Target, an SH3 domain-containing protein from an unclassified Moorena: MIRHFAPIALTLGILGFPLPISAANTPCYTVTRRSKITATPDGKIIGYVNKGGLYGQIAVARKHAHSSVTHVKLETNPNGWVVRGNLSKKSCPGTLTLGAQ

Starting nanobody: EVQLLESGGGLVQPGGSLRLSCAASGRTSDIYAMGWFRQAPGKGREFVATINWNIGRAYYGDSVKGRFTISRDNSKNTAYLQMNSLRAEDTAVYYCAALSGLYFNFFDGKSYPYWGQGTQVTVSS

In silico complex, binder last:
């Protein structure tokens, strides 16, 4: 009897990834001084953003897993990376919904 | 030179639902976001919801989160606001707005250069 093995996939659903809990406060940022918007952290300049405004966080960049944030990808126009030191963190009004595509 | 045309307002009982639509025409390629603001009698204009046109991220005011859903159909240049579990305090004129430009606050109506005419939503027994 050749048993390749009963599928042991029964335990795959318990990898411990947290399920989405109710909507979390998404960080927003106001710009503290006129800044470059770059395509990648410290990369090609694709635009500029003036002091002020309020922009949502898309992503953050760090040098290493436990280091501080160096850049934030923002919902600027165009969307892109801005140096963290030129940003002040704020709570976004309301709730981010990630399921809308 | 963007024109916005709202529809879907009306009178509804508490707990009911309405769906608002906002069709954009003109130079729609410049739209970065579309949103909804509302103004009740004797009050200032309140942020309701906004959706990033290109990536579909949505934000909601605290008073409507969990009850309202903003969505878009880019092929029709139309945003929708599904309003569920309506309450008397949701009674207002609802304005669609479109954001175009480089420097903005998504949540501040002053950042939105284009506005619809407004549609009345009345929640009353």

In the starting complex, the nanobody's CDR2 gathers around the target's Glu75, while CDR1 meets the loop from Glu75 to Asn79. CDR3 reaches from that loop to the strand carrying Leu54 and Tyr55. All structures here are computed, and changes in binding come from a model's assessment of each interface, not from measurement.

Numbering is sequential along each chain. Substituted residues belong to the nanobody, and the partners they touch belong to the target. Each variant is compared with the baseline, the best design so far.

## Variant 1: positions 52 and 103

Asparagine 52, which hydrogen-bonds to Glu75, changes to leucine, and tyrosine 103, lying against Val49 and Asn50, to arginine. Predicted affinity decreases sharply. No reliable complex emerges. Leucine's side chain cannot donate a hydrogen bond, though either substitution could be responsible.

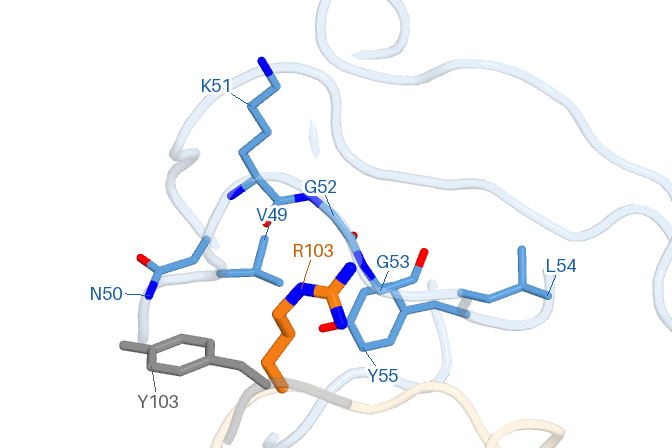
Tyrosine 103 to arginine near Val49 and Asn50, with the old side chain gray, the new orange and target residues blue. In every panel, a dashed line is a polar contact in that particular model; the text counts only contacts that most of the models share.

## Variant 2: positions 55 and 59

Isoleucine 55 changes to threonine and tyrosine 59 to leucine. Both rest against Glu75, and the tyrosine also hydrogen-bonds to it and touches Leu96. A large decrease in predicted affinity follows. The binding geometry becomes uncertain, possibly because the tyrosine hydroxyl is gone.

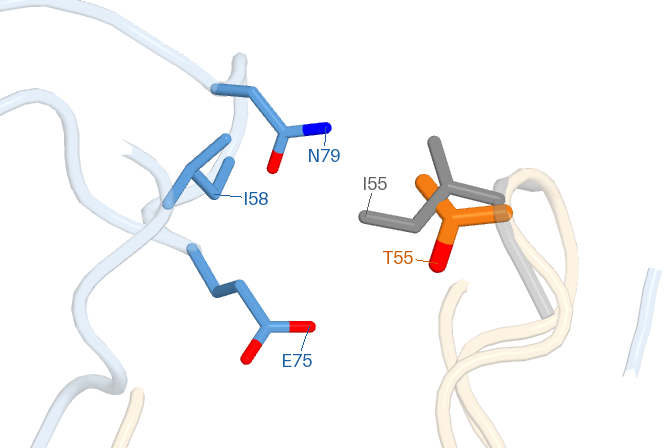
Isoleucine 55 to threonine, with the target's Ile58, Glu75 and Asn79.

## Variant 3: positions 57 and 103

Arginine 57 forms a salt bridge with Glu75, hydrogen-bonds to the backbone of the target's Gln57 and touches Leu96. It changes to glutamine, while tyrosine 103, beside Val49, changes to tryptophan. Predicted affinity decreases steeply. The model cannot place the nanobody convincingly; lost charge or added bulk may be why.

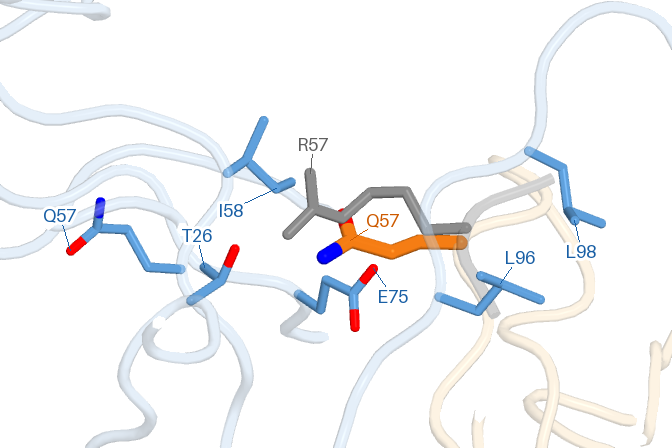
Arginine 57 to glutamine, with the target's Gln57, Glu75 and Leu96.

## Variant 4: position 105

The substitution is asparagine 105 to aspartate, where CDR3 leans on Leu54. Predicted affinity decreases greatly. No dependable structure shows why, but a charge beside leucine may be costly to desolvate in this arrangement of the loop.

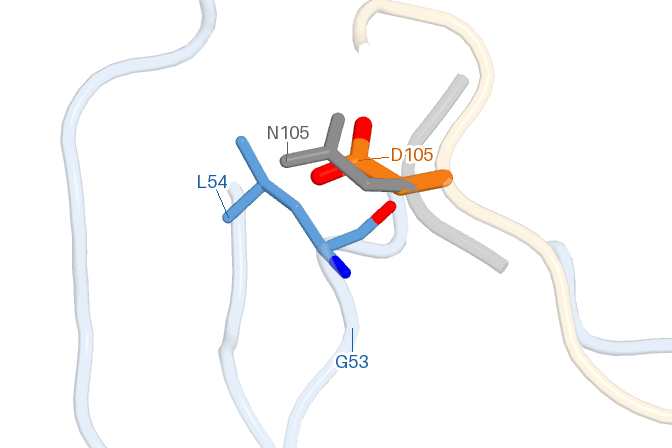
Asparagine 105 to aspartate near the target's Gly53 and Leu54.

## Variant 5: position 57

Arginine 57, the salt-bridge partner of Glu75, changes to phenylalanine. The decrease in predicted affinity is large. The complex is left unresolved, suggesting that a ring cannot replace arginine's charge and hydrogen bonding.

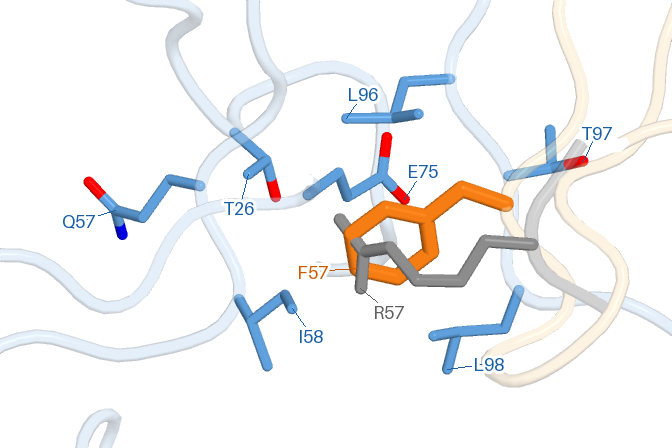
Arginine 57 to phenylalanine, with the target's Gln57, Glu75 and Leu96.

## Variant 6: position 100

Serine 100, a CDR3 residue without a consistent target contact, changes to threonine. Predicted affinity increases, and this becomes the baseline. Thr100 only grazes Asn77, which explains little; its branched side chain may steady the loop.

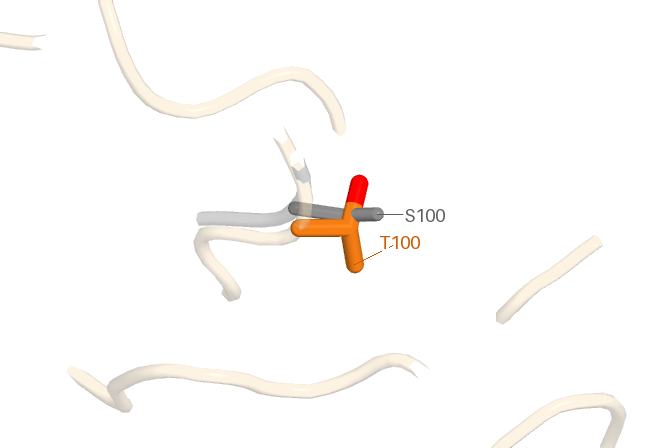
Serine 100 to threonine, with no target residue close enough to draw.

## Variant 7: positions 32 and 103

Tyrosines 32 and 103 both change to phenylalanine. Tyr32 hydrogen-bonds to Asn79 and the backbone of Glu75 and Thr76, while Tyr103 lies against Val49 and Asn50. Predicted affinity decreases. Phe32 still covers Glu75 to Asn77 but loses those bonds, and Phe103 only brushes Tyr55. Both losses may contribute.

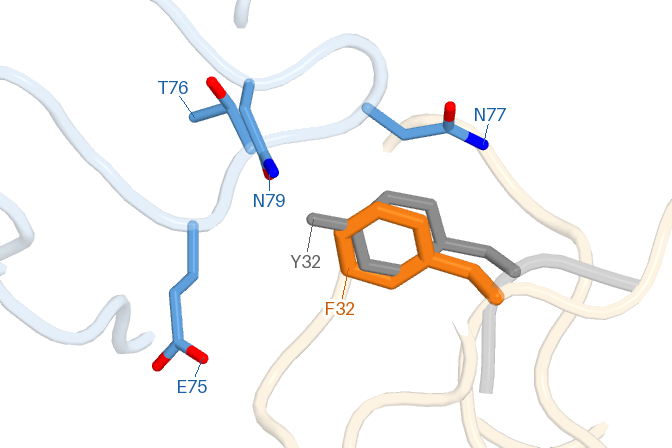
Tyrosine 32 to phenylalanine beside the target's Glu75, Thr76, Asn77 and Asn79.

## Variant 8: positions 32 and 102

Tyrosine 32 to phenylalanine is now paired with leucine 102 to aspartate. Both original residues touch Asn77. The pair decreases predicted affinity severely. With no trustworthy pose, the missing hydroxyl and the new charge remain equally open explanations.

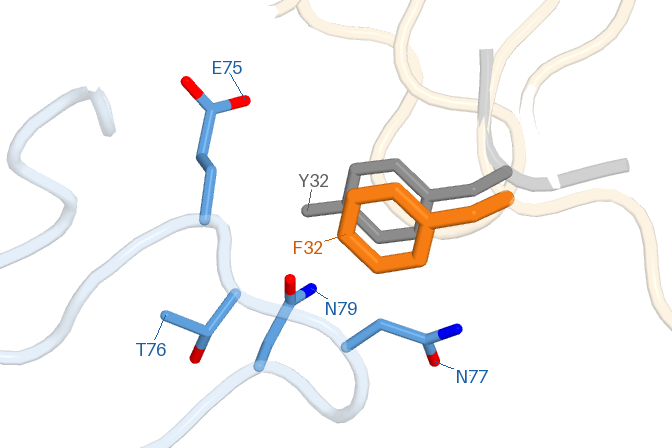
Tyrosine 32 to phenylalanine near the target's Thr76, Asn77 and Asn79.

## Variant 9: position 32

Tyrosine 32, hydrogen-bonded to the Glu75 loop, changes to phenylalanine alone. Predicted affinity decreases by a wide margin. The ring stays on Thr76 and Asn77, but its hydrogen bonds vanish, and CDR3 loses contacts with Val49, Tyr55 and Cys92. In this baseline, the hydroxyl appears to help position the wider interface.

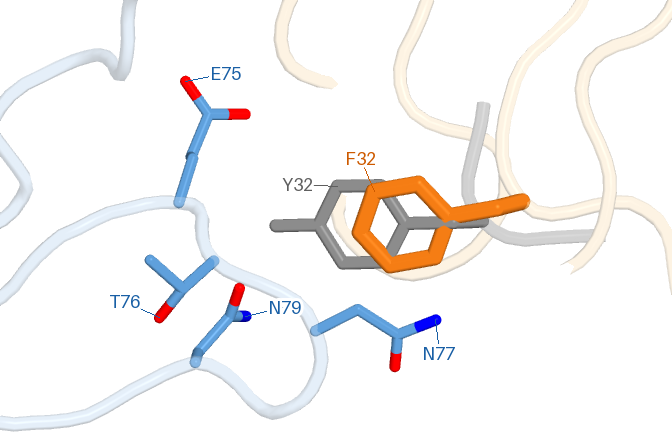
Tyrosine 32 to phenylalanine, with the target's Glu75, Thr76, Asn77 and Asn79.

## Variant 10: positions 52 and 59

Asparagine 52 changes to valine and tyrosine 59 to isoleucine, both at sites that hydrogen-bond to Glu75. There is a steep decrease in predicted affinity. No credible complex forms in the model, plausibly because these nonpolar side chains leave the carboxylate short of donors.

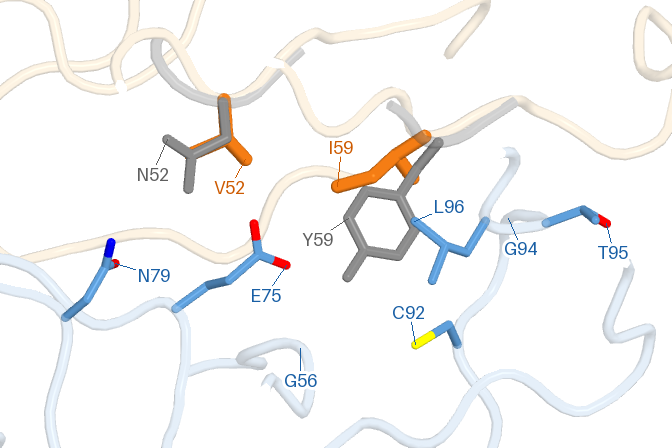
Tyrosine 59 to isoleucine and asparagine 52 to valine near the target's Glu75 and Leu96.

## Variant 11: position 57

Arginine 57, which pairs with Glu75 and touches Ile58 and Leu96, changes to valine. Predicted affinity decreases heavily. Placement is again uncertain. Glutamine, phenylalanine and valine all lack a positive charge, pointing to the salt bridge as a likely anchor.

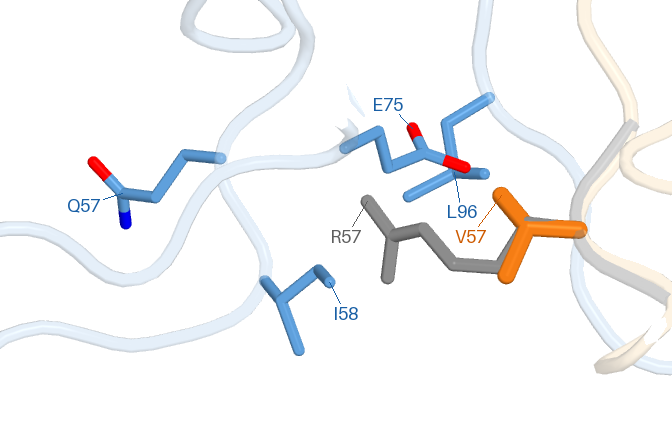
Arginine 57 to valine, with the target's Gln57, Ile58, Glu75 and Leu96.

## Variant 12: positions 52 and 103

Asparagine 52, bonded to Glu75, changes to aspartate, and tyrosine 103, against Val49 and Asn50, to serine. This combination greatly decreases predicted affinity. It yields no reliable pose. Aspartate may repel Glu75, while serine gives up the ring's packing surface.

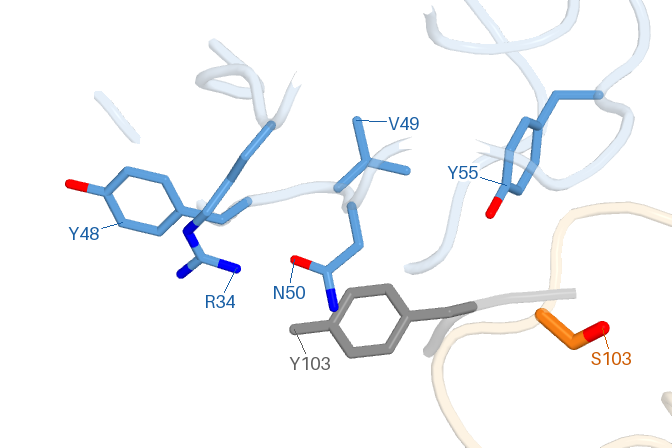
Tyrosine 103 to serine near the target's Val49, Asn50 and Tyr55.

## Variant 13: positions 103 and 104

Tyrosine 103, beside Val49 and Asn50, changes to phenylalanine, and phenylalanine 104 to serine. Phe104 lies on Tyr55, Thr76 and Asn77, with its backbone bonded to Leu54 and Tyr55. Predicted affinity increases, giving a new baseline.

The nanobody shifts. Phe103 settles among Ile37, Ile46, Gly47, Asn77 and Pro78, and its backbone hydrogen-bonds to Tyr55, Thr76 and Asn77. The backbones of Ser104 and Thr100 bond to Thr76 and Asn77, respectively, while Tyr32 loses its bond to Glu75. Shrinking residue 104 may let the neighboring ring reach this largely nonpolar patch, although the two substitutions are not separated here.

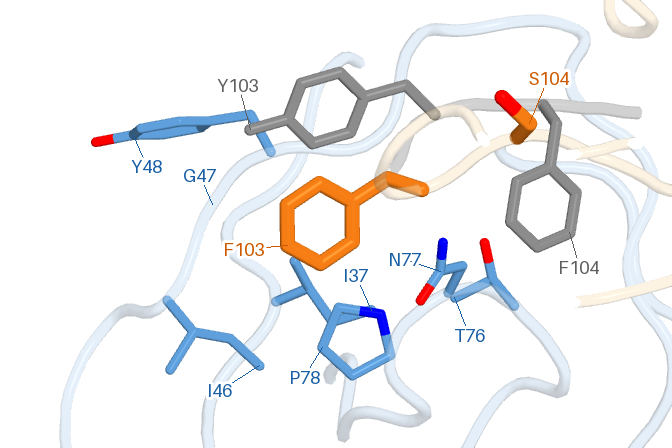
Tyrosine 103 to phenylalanine and phenylalanine 104 to serine near the target's Ile37, Ile46 and Pro78, with the old binder overlaid on the new pose.

## Variant 14: positions 56 and 59

Glycine 56, which has no regular partner, changes to tyrosine, and tyrosine 59 to arginine. Tyr59 hydrogen-bonds to Glu75 and touches Ala23 and Cys92. Predicted affinity decreases sharply. Arg59 forms a salt bridge with Glu75 and meets Leu96, while Tyr56 skims Thr97 to Gly99. The new ion pair evidently does not offset losing the ring, the glycine's flexibility or both.

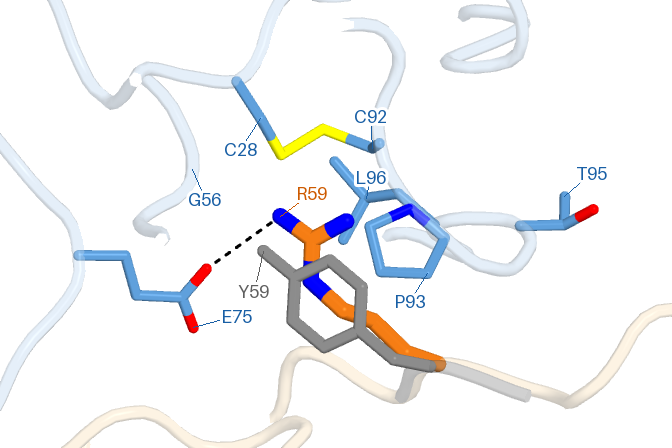
Tyrosine 59 to arginine, with the target's Glu75, Cys92 and Leu96.

## Variant 15: positions 32 and 106

Tyrosine 32, now hydrogen-bonded to Thr76 and Asn79, changes to phenylalanine, and phenylalanine 106, against Glu75, to methionine. Predicted affinity increases, and both substitutions enter the baseline. Phe32 covers Glu75 to Asn77, and Met106 keeps the Glu75 contact. The contacts leave the gain unexplained. The rearranged CDR3 may make the hydroxyl dispensable, or flexible methionine may compensate for it.

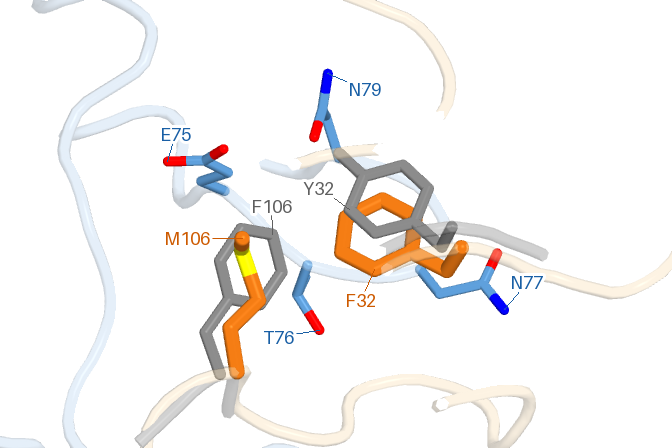
Tyrosine 32 to phenylalanine and phenylalanine 106 to methionine, with the target's Glu75, Thr76 and Asn77.

## Variant 16: positions 105 and 109

Asparagine 105, resting on Leu54 and Tyr55, changes to aspartate, and glycine 109, which brushes Leu98, to alanine. The result is an increase in predicted affinity and a new baseline. The pose shifts, with Asp105 lying against Gly53 and Leu54 and hydrogen-bonding to the Leu54 backbone. Ala109 has no lasting contact. Unlike in variant 4, the loop may now present the carboxylate to a backbone NH, though alanine could also help by stiffening CDR3.

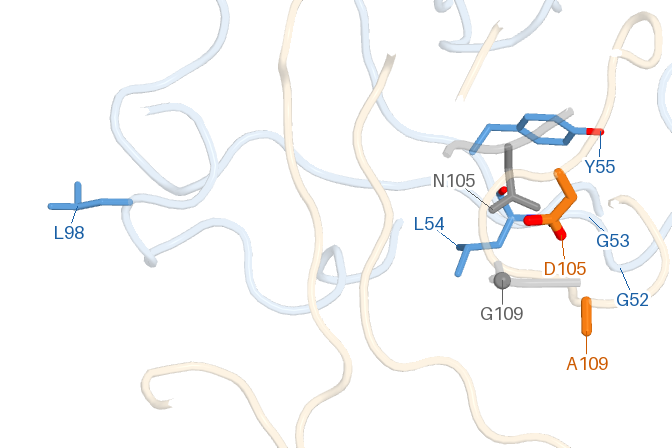
Asparagine 105 to aspartate and glycine 109 to alanine, with the target's Gly53, Leu54 and Leu98.

## Variant 17: positions 32 and 100

Phenylalanine 32, spanning Glu75 to Asn77, changes to isoleucine, and threonine 100, whose backbone bonds to Asn77, to valine. Predicted affinity decreases greatly. Ile32 reaches only Asn77, and Val100 disengages. Phe103 loses Ile46, and both it and Ser104 lose their bonds to Thr76. The ring, the threonine hydroxyl or both probably support CDR3's fit.

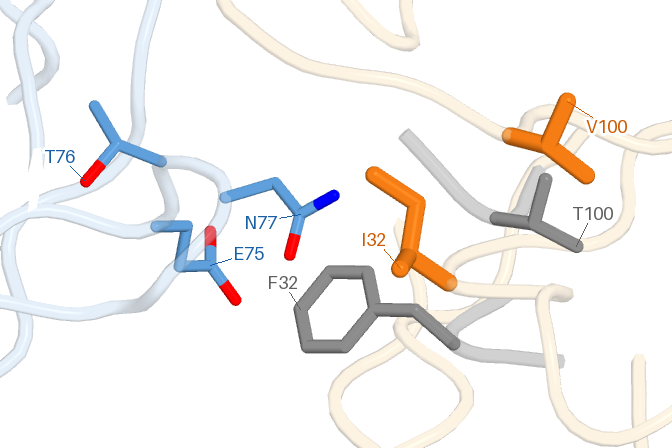
Phenylalanine 32 to isoleucine and threonine 100 to valine, with the target's Glu75, Thr76 and Asn77.

## The resulting design

Variant 16 is the best overall, with a confidently modelled interface and much higher predicted affinity than the starting nanobody. It carries Phe32, Thr100, Phe103, Ser104, Asp105, Met106 and Ala109.

Its sequence is: EVQLLESGGGLVQPGGSLRLSCAASGRTSDIFAMGWFRQAPGKGREFVATINWNIGRAYYGDSVKGRFTISRDNSKNTAYLQMNSLRAEDTAVYYCAALTGLFSDMFDAKSYPYWGQGTQVTVSS

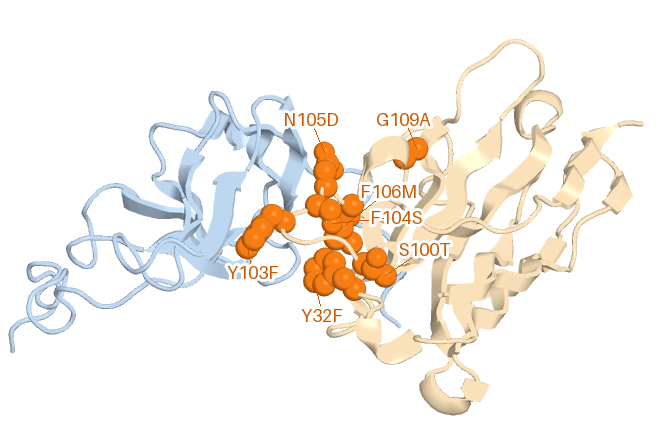
The final complex, with the target pale blue, the nanobody pale orange and substituted side chains as orange spheres.

## What the target favors

The predictions favor surrounding the target's Glu75 with the nanobody's positively charged Arg57 and the hydrogen-bond donors Asn52 and Tyr59. Every variant altering one of these fares much worse, although only position 57 is tested alone.

In CDR3, they favor phenylalanine at 103 against the target's Ile37, Ile46 and Pro78, paired with a small serine at 104. Threonine suits 100, and the loop's backbone supplies hydrogen bonds to the target's Tyr55, Thr76 and Asn77. Met106 against Glu75, and Phe107 against Cys28, Leu54, Tyr55 and Pro93, add nonpolar packing. Position 32 appears to need an aromatic ring over the Glu75 loop.

The predictions argue against removing charge or donors around Glu75, and against assuming that a substitution transfers between designs. Phe32 and Asp105 each lower predicted affinity alone in an earlier baseline, and are favored only after CDR3 rearranges, alongside Met106 and Ala109, respectively.